The target is a Peptidase A2 domain-containing protein from the Terrabacteria group.

Target sequence: MQISLKDDLPFISIFLSYAGQATEIYDVLIDTGSVSTVLAADVVATLGITPAPTDELRILRGVGGTEAVFSRIVDFLRIGDFGIPNFEIEIGGMDYGFAINGILGMDFLTQVGAIIDLNTLSLESYRSNTKA

Starting minibinder sequence: MRRRRRLSPEEIRRWRELMEELIEEIEEELEKAEDEGDRKLLKFLLELAKAILENADDDDLDKFFEVIFDTFFRIVRRR

The predicted pose of the binder on its target:
Amino acid sequence: MQISLKDDLPFISIFLSYAGQATEIYDVLIDTGSVSTVLAADVVATLGITPAPTDELRILRGVGGTEAVFSRIVDFLRIGDFGIPNFEIEIGGMDYGFAINGILGMDFLTQVGAIIDLNTLSLESYRSNTKA
Amino acid sequence: MRRRRRLSPEEIRRWRELMEELIEEIEEELEKAEDEGDRKLLKFLLELAKAILENADDDDLDKFFEVIFDTFFRIVRRR
């Protein structure tokens, strides 16, 4: 899967499916410094993912400051031809001062056995995961 | 589970009242906000605050209030 450099940072497109619907999400930052995958609230709202009383709520501390998020198990998160079914994401406001739709964190990257090749600008999976 | 001390029933009632007041302030700001980025963030904060009030687990209610309030105040201040 091709990585796009924007302001010298690595961005990628992902596919997210929830409740029988799917969408492509562009401008997701690959961030090995993040424990979790966080997606922008306004983007995932198009799939009907909005805060509910039964959601687990968390406070994240990061370079952009502290923010409150909620978590949700989605049907599938996919990059190209590999992904993870029943994957937990966090959803936040992501008010960072430039356009970003999400952060792809170590939770996803380690589970797929990610290989990030900065010479070819590619993200591959050492293990293949099937589409859910 | 980041906190070991539980809030008392009276503390929970007070923090819930404060969150309800914050919701009203967010709604007022959302009605007059013109910046699309601000509107999206305010809408998210509003939905999150309402979900927190409807949550059966009131642990950390004070911390969630503080984070949401700080985020809201940052939006208001930057206008």

Every structure and binding outcome here is a computer prediction, not a measurement.

## Round 1: L48M

Does L48M reduce binding to the target? No, it is predicted to increase it. In the binder's second helix, L48 touches the target's P51, A68 and F70. Methionine gives up P51, keeps the others and adds L57 and V69, probably because its longer, flexible chain reaches further across this hydrophobic patch. Nearby, binder F44 and A51 also leave P51, and A51 trades target A52 for L57. The L48M variant becomes the parent sequence.

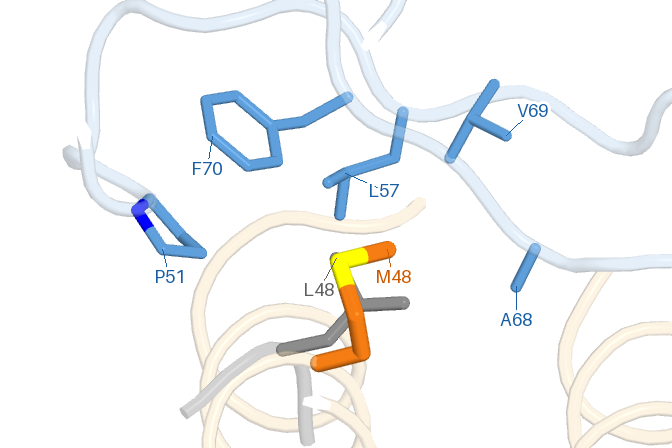
L48M beside target P51, L57, A68, V69 and F70, with the old side chain gray, the new one orange and target residues blue. Here and below, any dashes link polar atoms that lie close in one sampled model; the text follows the consensus of the predictions, so the two can differ.

## Round 2: V67L

With V67L, does the binder become less sticky? Yes, far less, by prediction. V67, in the binder's third helix, nestles against the target's I59, T66, E67 and A68. With leucine, the binder cannot be placed reliably on the target. Leucine is just as hydrophobic but longer, which suggests there is little room to spare.

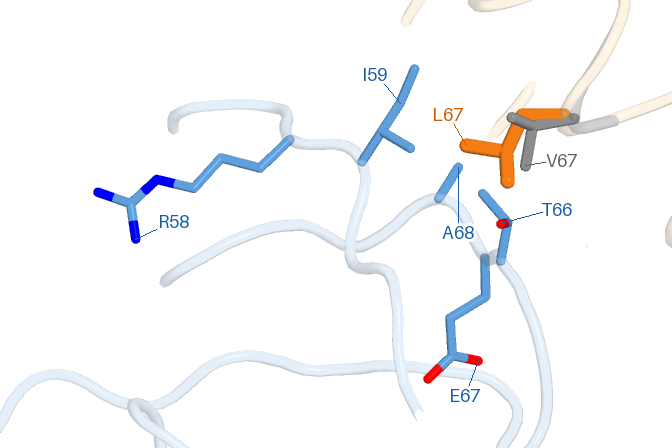
V67L, overlaid on the parent's pose, near target R58, I59, T66, E67 and A68.

## Round 3: D60I

What verdict would you give D60I? Very unfavourable: predicted binding falls sharply. D60 lies in a binder loop and has no lasting target contact, yet isoleucine leaves the complex without a dependable arrangement. The contacts do not explain this. Aspartate often stabilizes turns and the starts of helices, so the cost may lie in the binder's own shape.

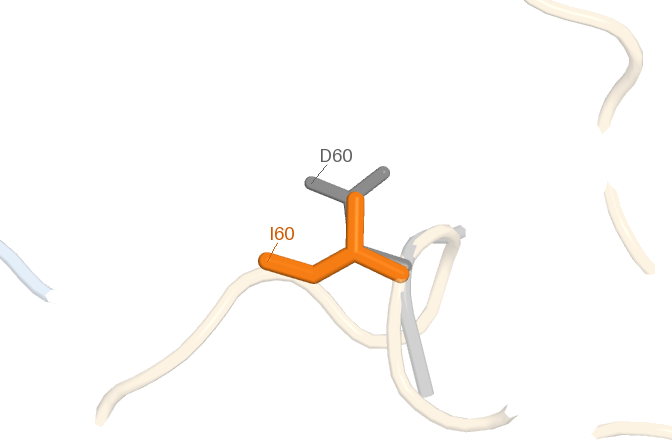
D60I, overlaid on the parent's pose, with no target residue close enough to draw.

## Round 4: A33V

Does A33V hurt binding? No, it is predicted to help. Neither residue at this binder loop position holds a contact with the target, so the effect is presumably indirect. Binder F44 and M48 regain target P51, and A51 returns from target L57 to A52, while K40 loses its salt bridge to target D42 and N55 no longer rests against target P53. The larger side chain may subtly reposition the second helix. The parent sequence now carries L48M + A33V.

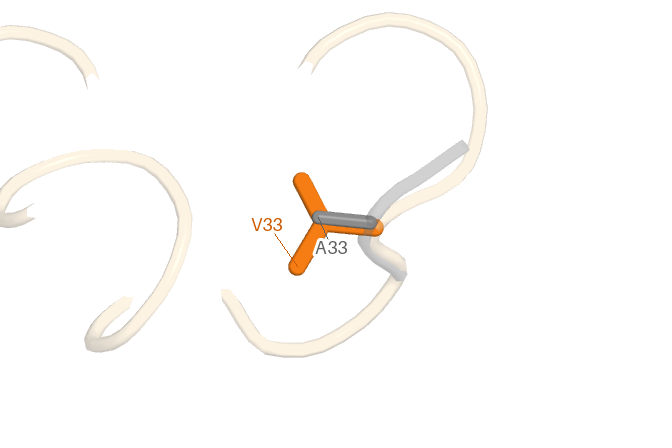
A33V, with no target residue close enough to draw.

## Round 5: D60I

Would D60I strengthen the grip of this new parent sequence? No, the modelled grip weakens, though less drastically than before. Where aspartate makes no steady contact, isoleucine only grazes target L57, and binder N55 loses its hydrogen bond to the backbone of target D55. This again fits a loop whose shape depends on aspartate.

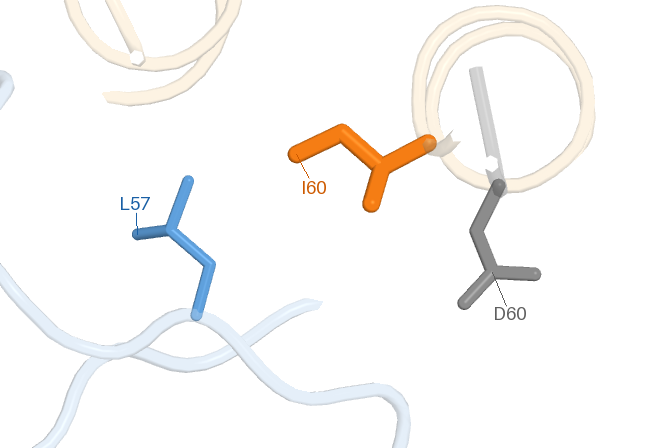
D60I near target L57.

## Round 6: R3N

What should we expect from R3N? Essentially no effect on predicted binding. Position 3 sits in the binder's N-terminal loop, where neither arginine nor asparagine engages the target, so its charge appears dispensable. The parent sequence keeps R3.

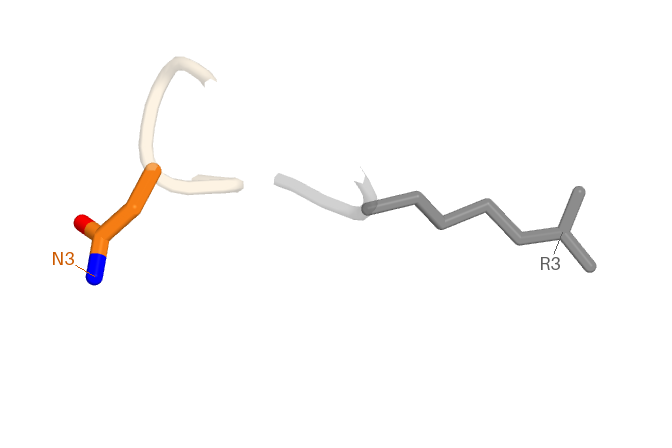
R3N, with the old binder overlaid on the new pose and no target residue close enough to draw.

## Round 7: K40N

Does K40N reduce binding? Yes, the prediction says it does. Both side chains touch target D42 from the binder's second helix. Elsewhere, binder A51 shifts from target A52 to L57, N55 leaves L57, and R74 gains a hydrogen bond to the backbone of target D95. Although the parent has no steady salt bridge at K40, lysine's charge may still suit the acidic D42, and asparagine is also a poorer helix former.

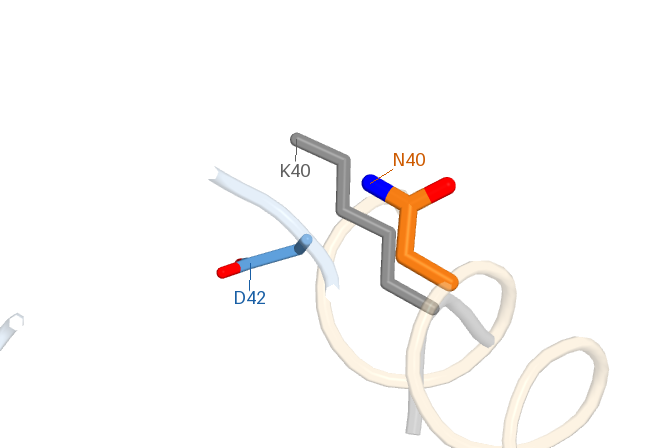
K40N beside target D42.

## Round 8: N55S

Does N55S make the binder less sticky? No, it is predicted to be about equally sticky. From the loop after the second helix, N55 hydrogen-bonds to the backbone of target P53 and D55 and touches L57. The shorter serine only brushes P53 and L57. Those bonds may be worth little because water can satisfy the same groups. N55 stays in the parent sequence.

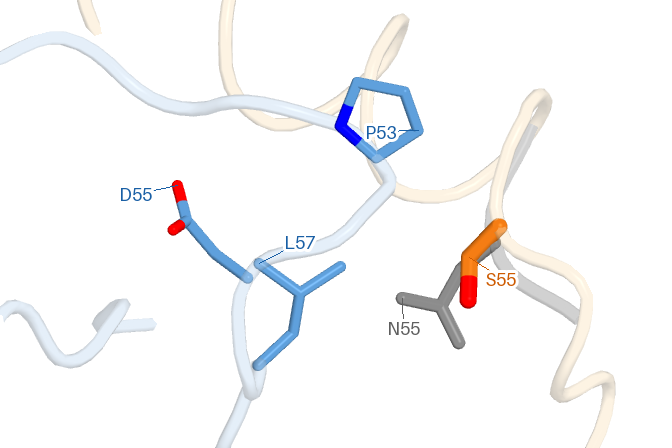
N55S near target P53, D55 and L57.

## Round 9: V67L

What is your verdict on V67L now that A33V is present? Strongly unfavourable, with predicted binding far lower. Valine's fit against target I59, T66, E67 and A68 again gives way to a complex with no trustworthy placement. The same result in a different background supports the idea of a tight site.

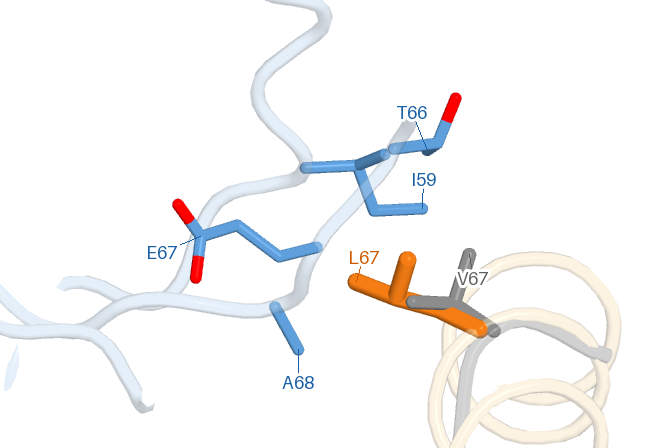
V67L, overlaid on the parent's pose, near target I59, T66, E67 and A68.

## Round 10: F64L

Does F64L hurt binding? Yes, predicted binding suffers badly. F64, in the binder's third helix, covers the target's strand residues L57, R58, I59 and A68, whereas leucine reaches only I59. Binder N55 also loses target L57 and its bond to D55, and the return of the salt bridge from K40 to target D42 does not compensate. Leucine seems too small to replace the broad ring.

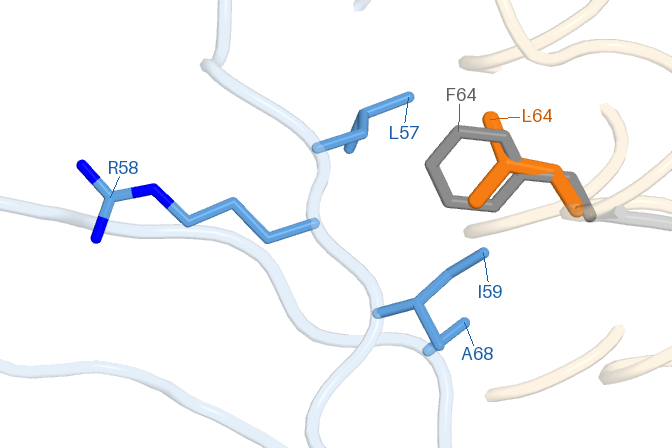
F64L beside target L57, R58, I59 and A68.

## Round 11: V76A

Would V76A tighten the grip? No, it is predicted to loosen it. Neither valine nor alanine at this position in the binder's third helix steadily touches the target, so the contacts offer no explanation. Valine may help hold the binder's helices together.

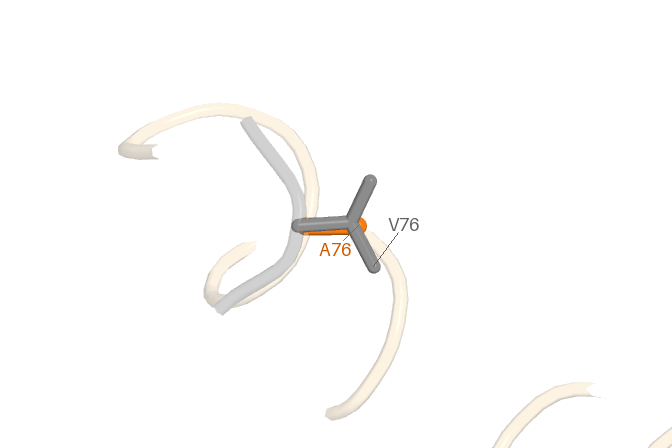
V76A, with no target residue close enough to draw.

## Round 12: M48I

In short, what will M48I do? It is expected to diminish binding. Isoleucine keeps methionine's contacts with target P51, L57, A68 and V69 but misses F70, while binder K40 recovers its salt bridge to target D42. A shorter side chain that branches next to the backbone apparently cannot span the whole patch.

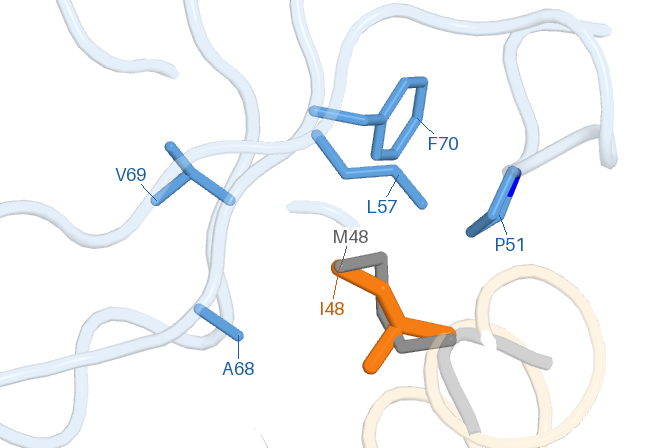
M48I beside target P51, L57, A68, V69 and F70.

## Round 13: M48T

Does M48T reduce binding? Yes, and the predicted drop is large. Methionine links target P51, L57, A68, V69 and F70, but with threonine no convincing bound arrangement emerges. Threonine is shorter still than isoleucine and brings a hydroxyl to a nonpolar surface, so it probably lacks both reach and suitable chemistry.

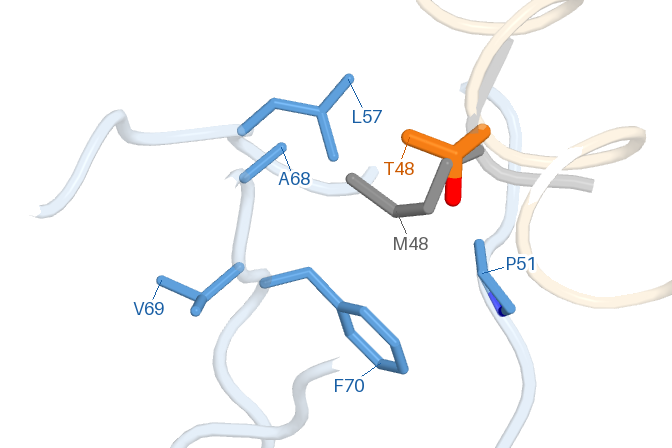
M48T near target P51, L57, A68, V69 and F70.

## Round 14: V67T

Is the V67T variant less sticky? Yes, it is computed to be far less so. Threonine is nearly valine's shape, yet the fit against target I59, T66, E67 and A68 is replaced by an uncertain pose. Burying a hydroxyl in place of a methyl is the likely cost. Together with V67L, this suggests that both size and nonpolar character matter.

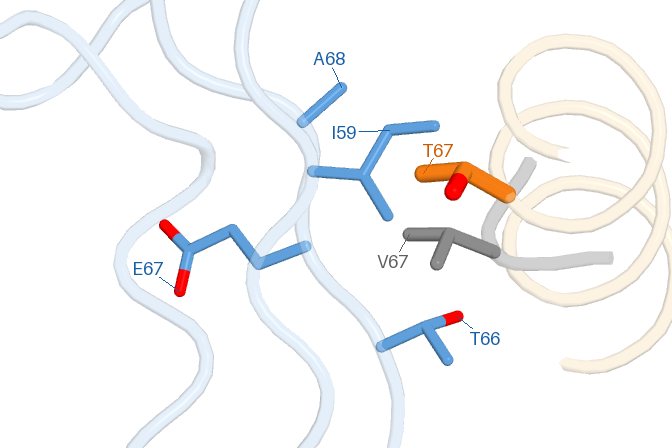
V67T near target I59, T66, E67 and A68.

## Round 15: L41Y

How would you judge L41Y? Unfavourable, as predicted binding goes down. From the binder's second helix, leucine and tyrosine both lie against the target's loop residues G93 and D95, so the contacts alone do not account for the loss. The larger ring finds no new partner and may sit less comfortably.

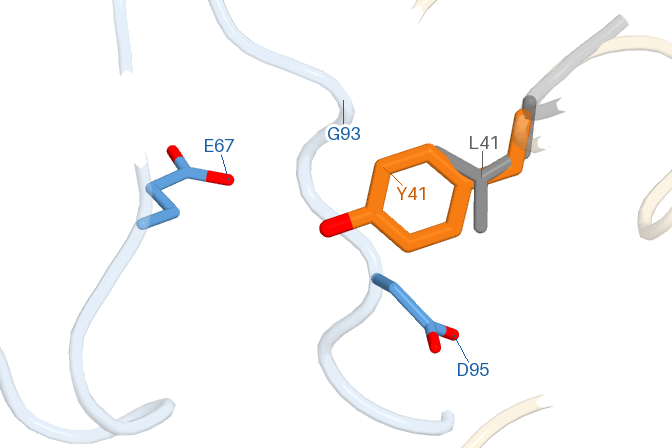
L41Y near target E67, G93 and D95.

## Round 16: F64M

Does F64M harm binding? Yes, severely, according to the prediction. Methionine retains phenylalanine's contacts with target L57, R58 and I59 but loses A68. The flexible chain that serves position 48 seems a poor substitute here for a flat, rigid ring.

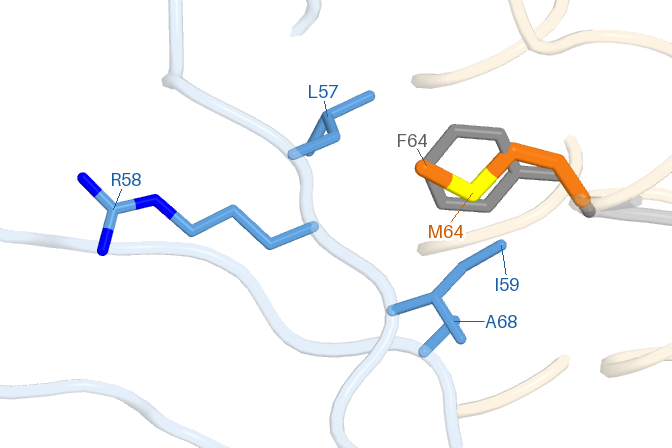
F64M beside target L57, R58, I59 and A68.

## Round 17: R78I

Would R78I strengthen the grip? No, the predicted grip is weaker. R78, at the end of the binder's third helix, forms a salt bridge with target D95, while isoleucine has no steady partner. Binder F44 and M48 also slip off target P51, and A51 off A52, although K40 regains its bridge to target D42. The charge pair with D95 probably helps hold the binder in position.

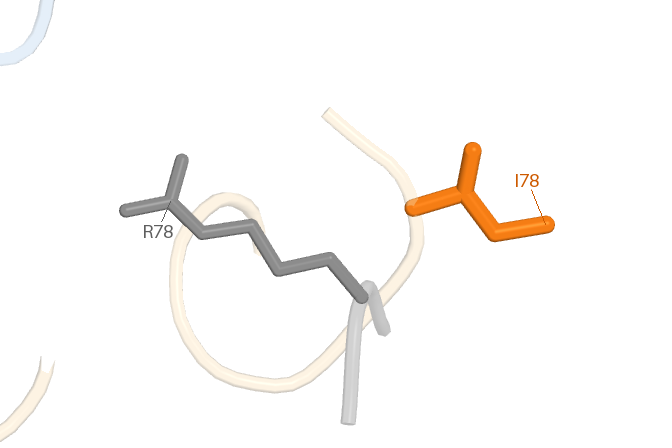
R78I, with the old binder overlaid on the new pose and no target residue close enough to draw.

## Round 18: F64Y

What effect do you expect from F64Y? It is expected to diminish binding, though less than leucine or methionine does here. Tyrosine keeps the contacts with target L57, R58, I59 and A68 and adds hydrogen bonds to the backbone of L57 and R58. Binder K40 bridges to target D42 and N55 rests against P53, but F44 and M48 lose target P51, and A51 loses A52. Accommodating the hydroxyl may shift the binder at a cost the new bonds cannot repay.

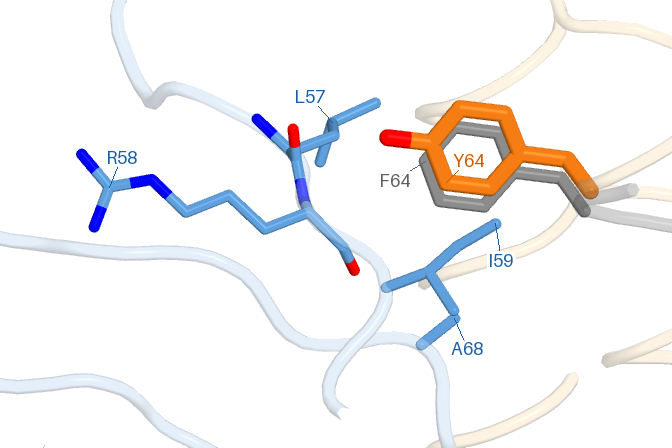
F64Y beside target L57, R58, I59 and A68.

## What the target wants

The best design carries L48M + A33V. It is predicted to bind far better than the starting sequence, with a confidently modelled interface.

Final sequence: MRRRRRLSPEEIRRWRELMEELIEEIEEELEKVEDEGDRKLLKFLLEMAKAILENADDDDLDKFFEVIFDTFFRIVRRR

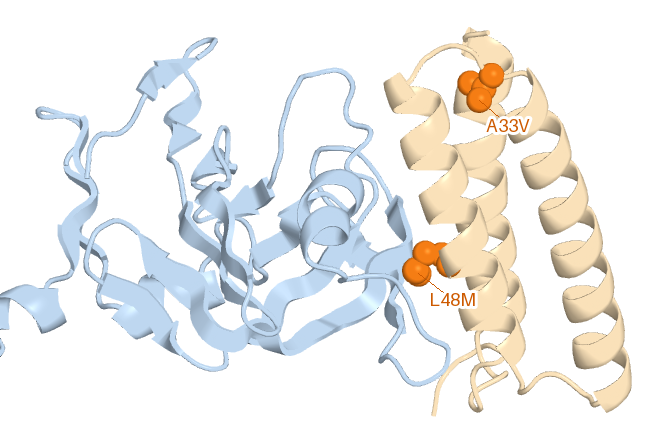
The final complex, with the target pale blue, the binder pale orange and the side chains changed from the start as orange spheres.

The predictions favor a closely fitted hydrophobic centre: a long, flexible methionine at binder position 48, reaching from target L57 to F70; phenylalanine at 64, over target L57, R58, I59 and A68; and a small, nonpolar valine at 67, against target I59 and T66 to A68. Binder F44 also makes broad contact, including target F70 and I91 to G93, but is untested by mutation.

Around that centre, they favor leucine at binder position 41 and positive charge facing the target's aspartates, with K40 near D42 and R78 paired with D95, which R74 also reaches. Binder V33, D60 and V76 are preferred despite having no steady target contact, while positions 3 and 55 tolerate the substitutions tried.

They argue against shorter or polar side chains at 48, a non-aromatic residue at 64, and extra length or polarity at 67. Even tyrosine's added hydrogen bonds at 64 leave predicted binding below that of the plain phenylalanine ring.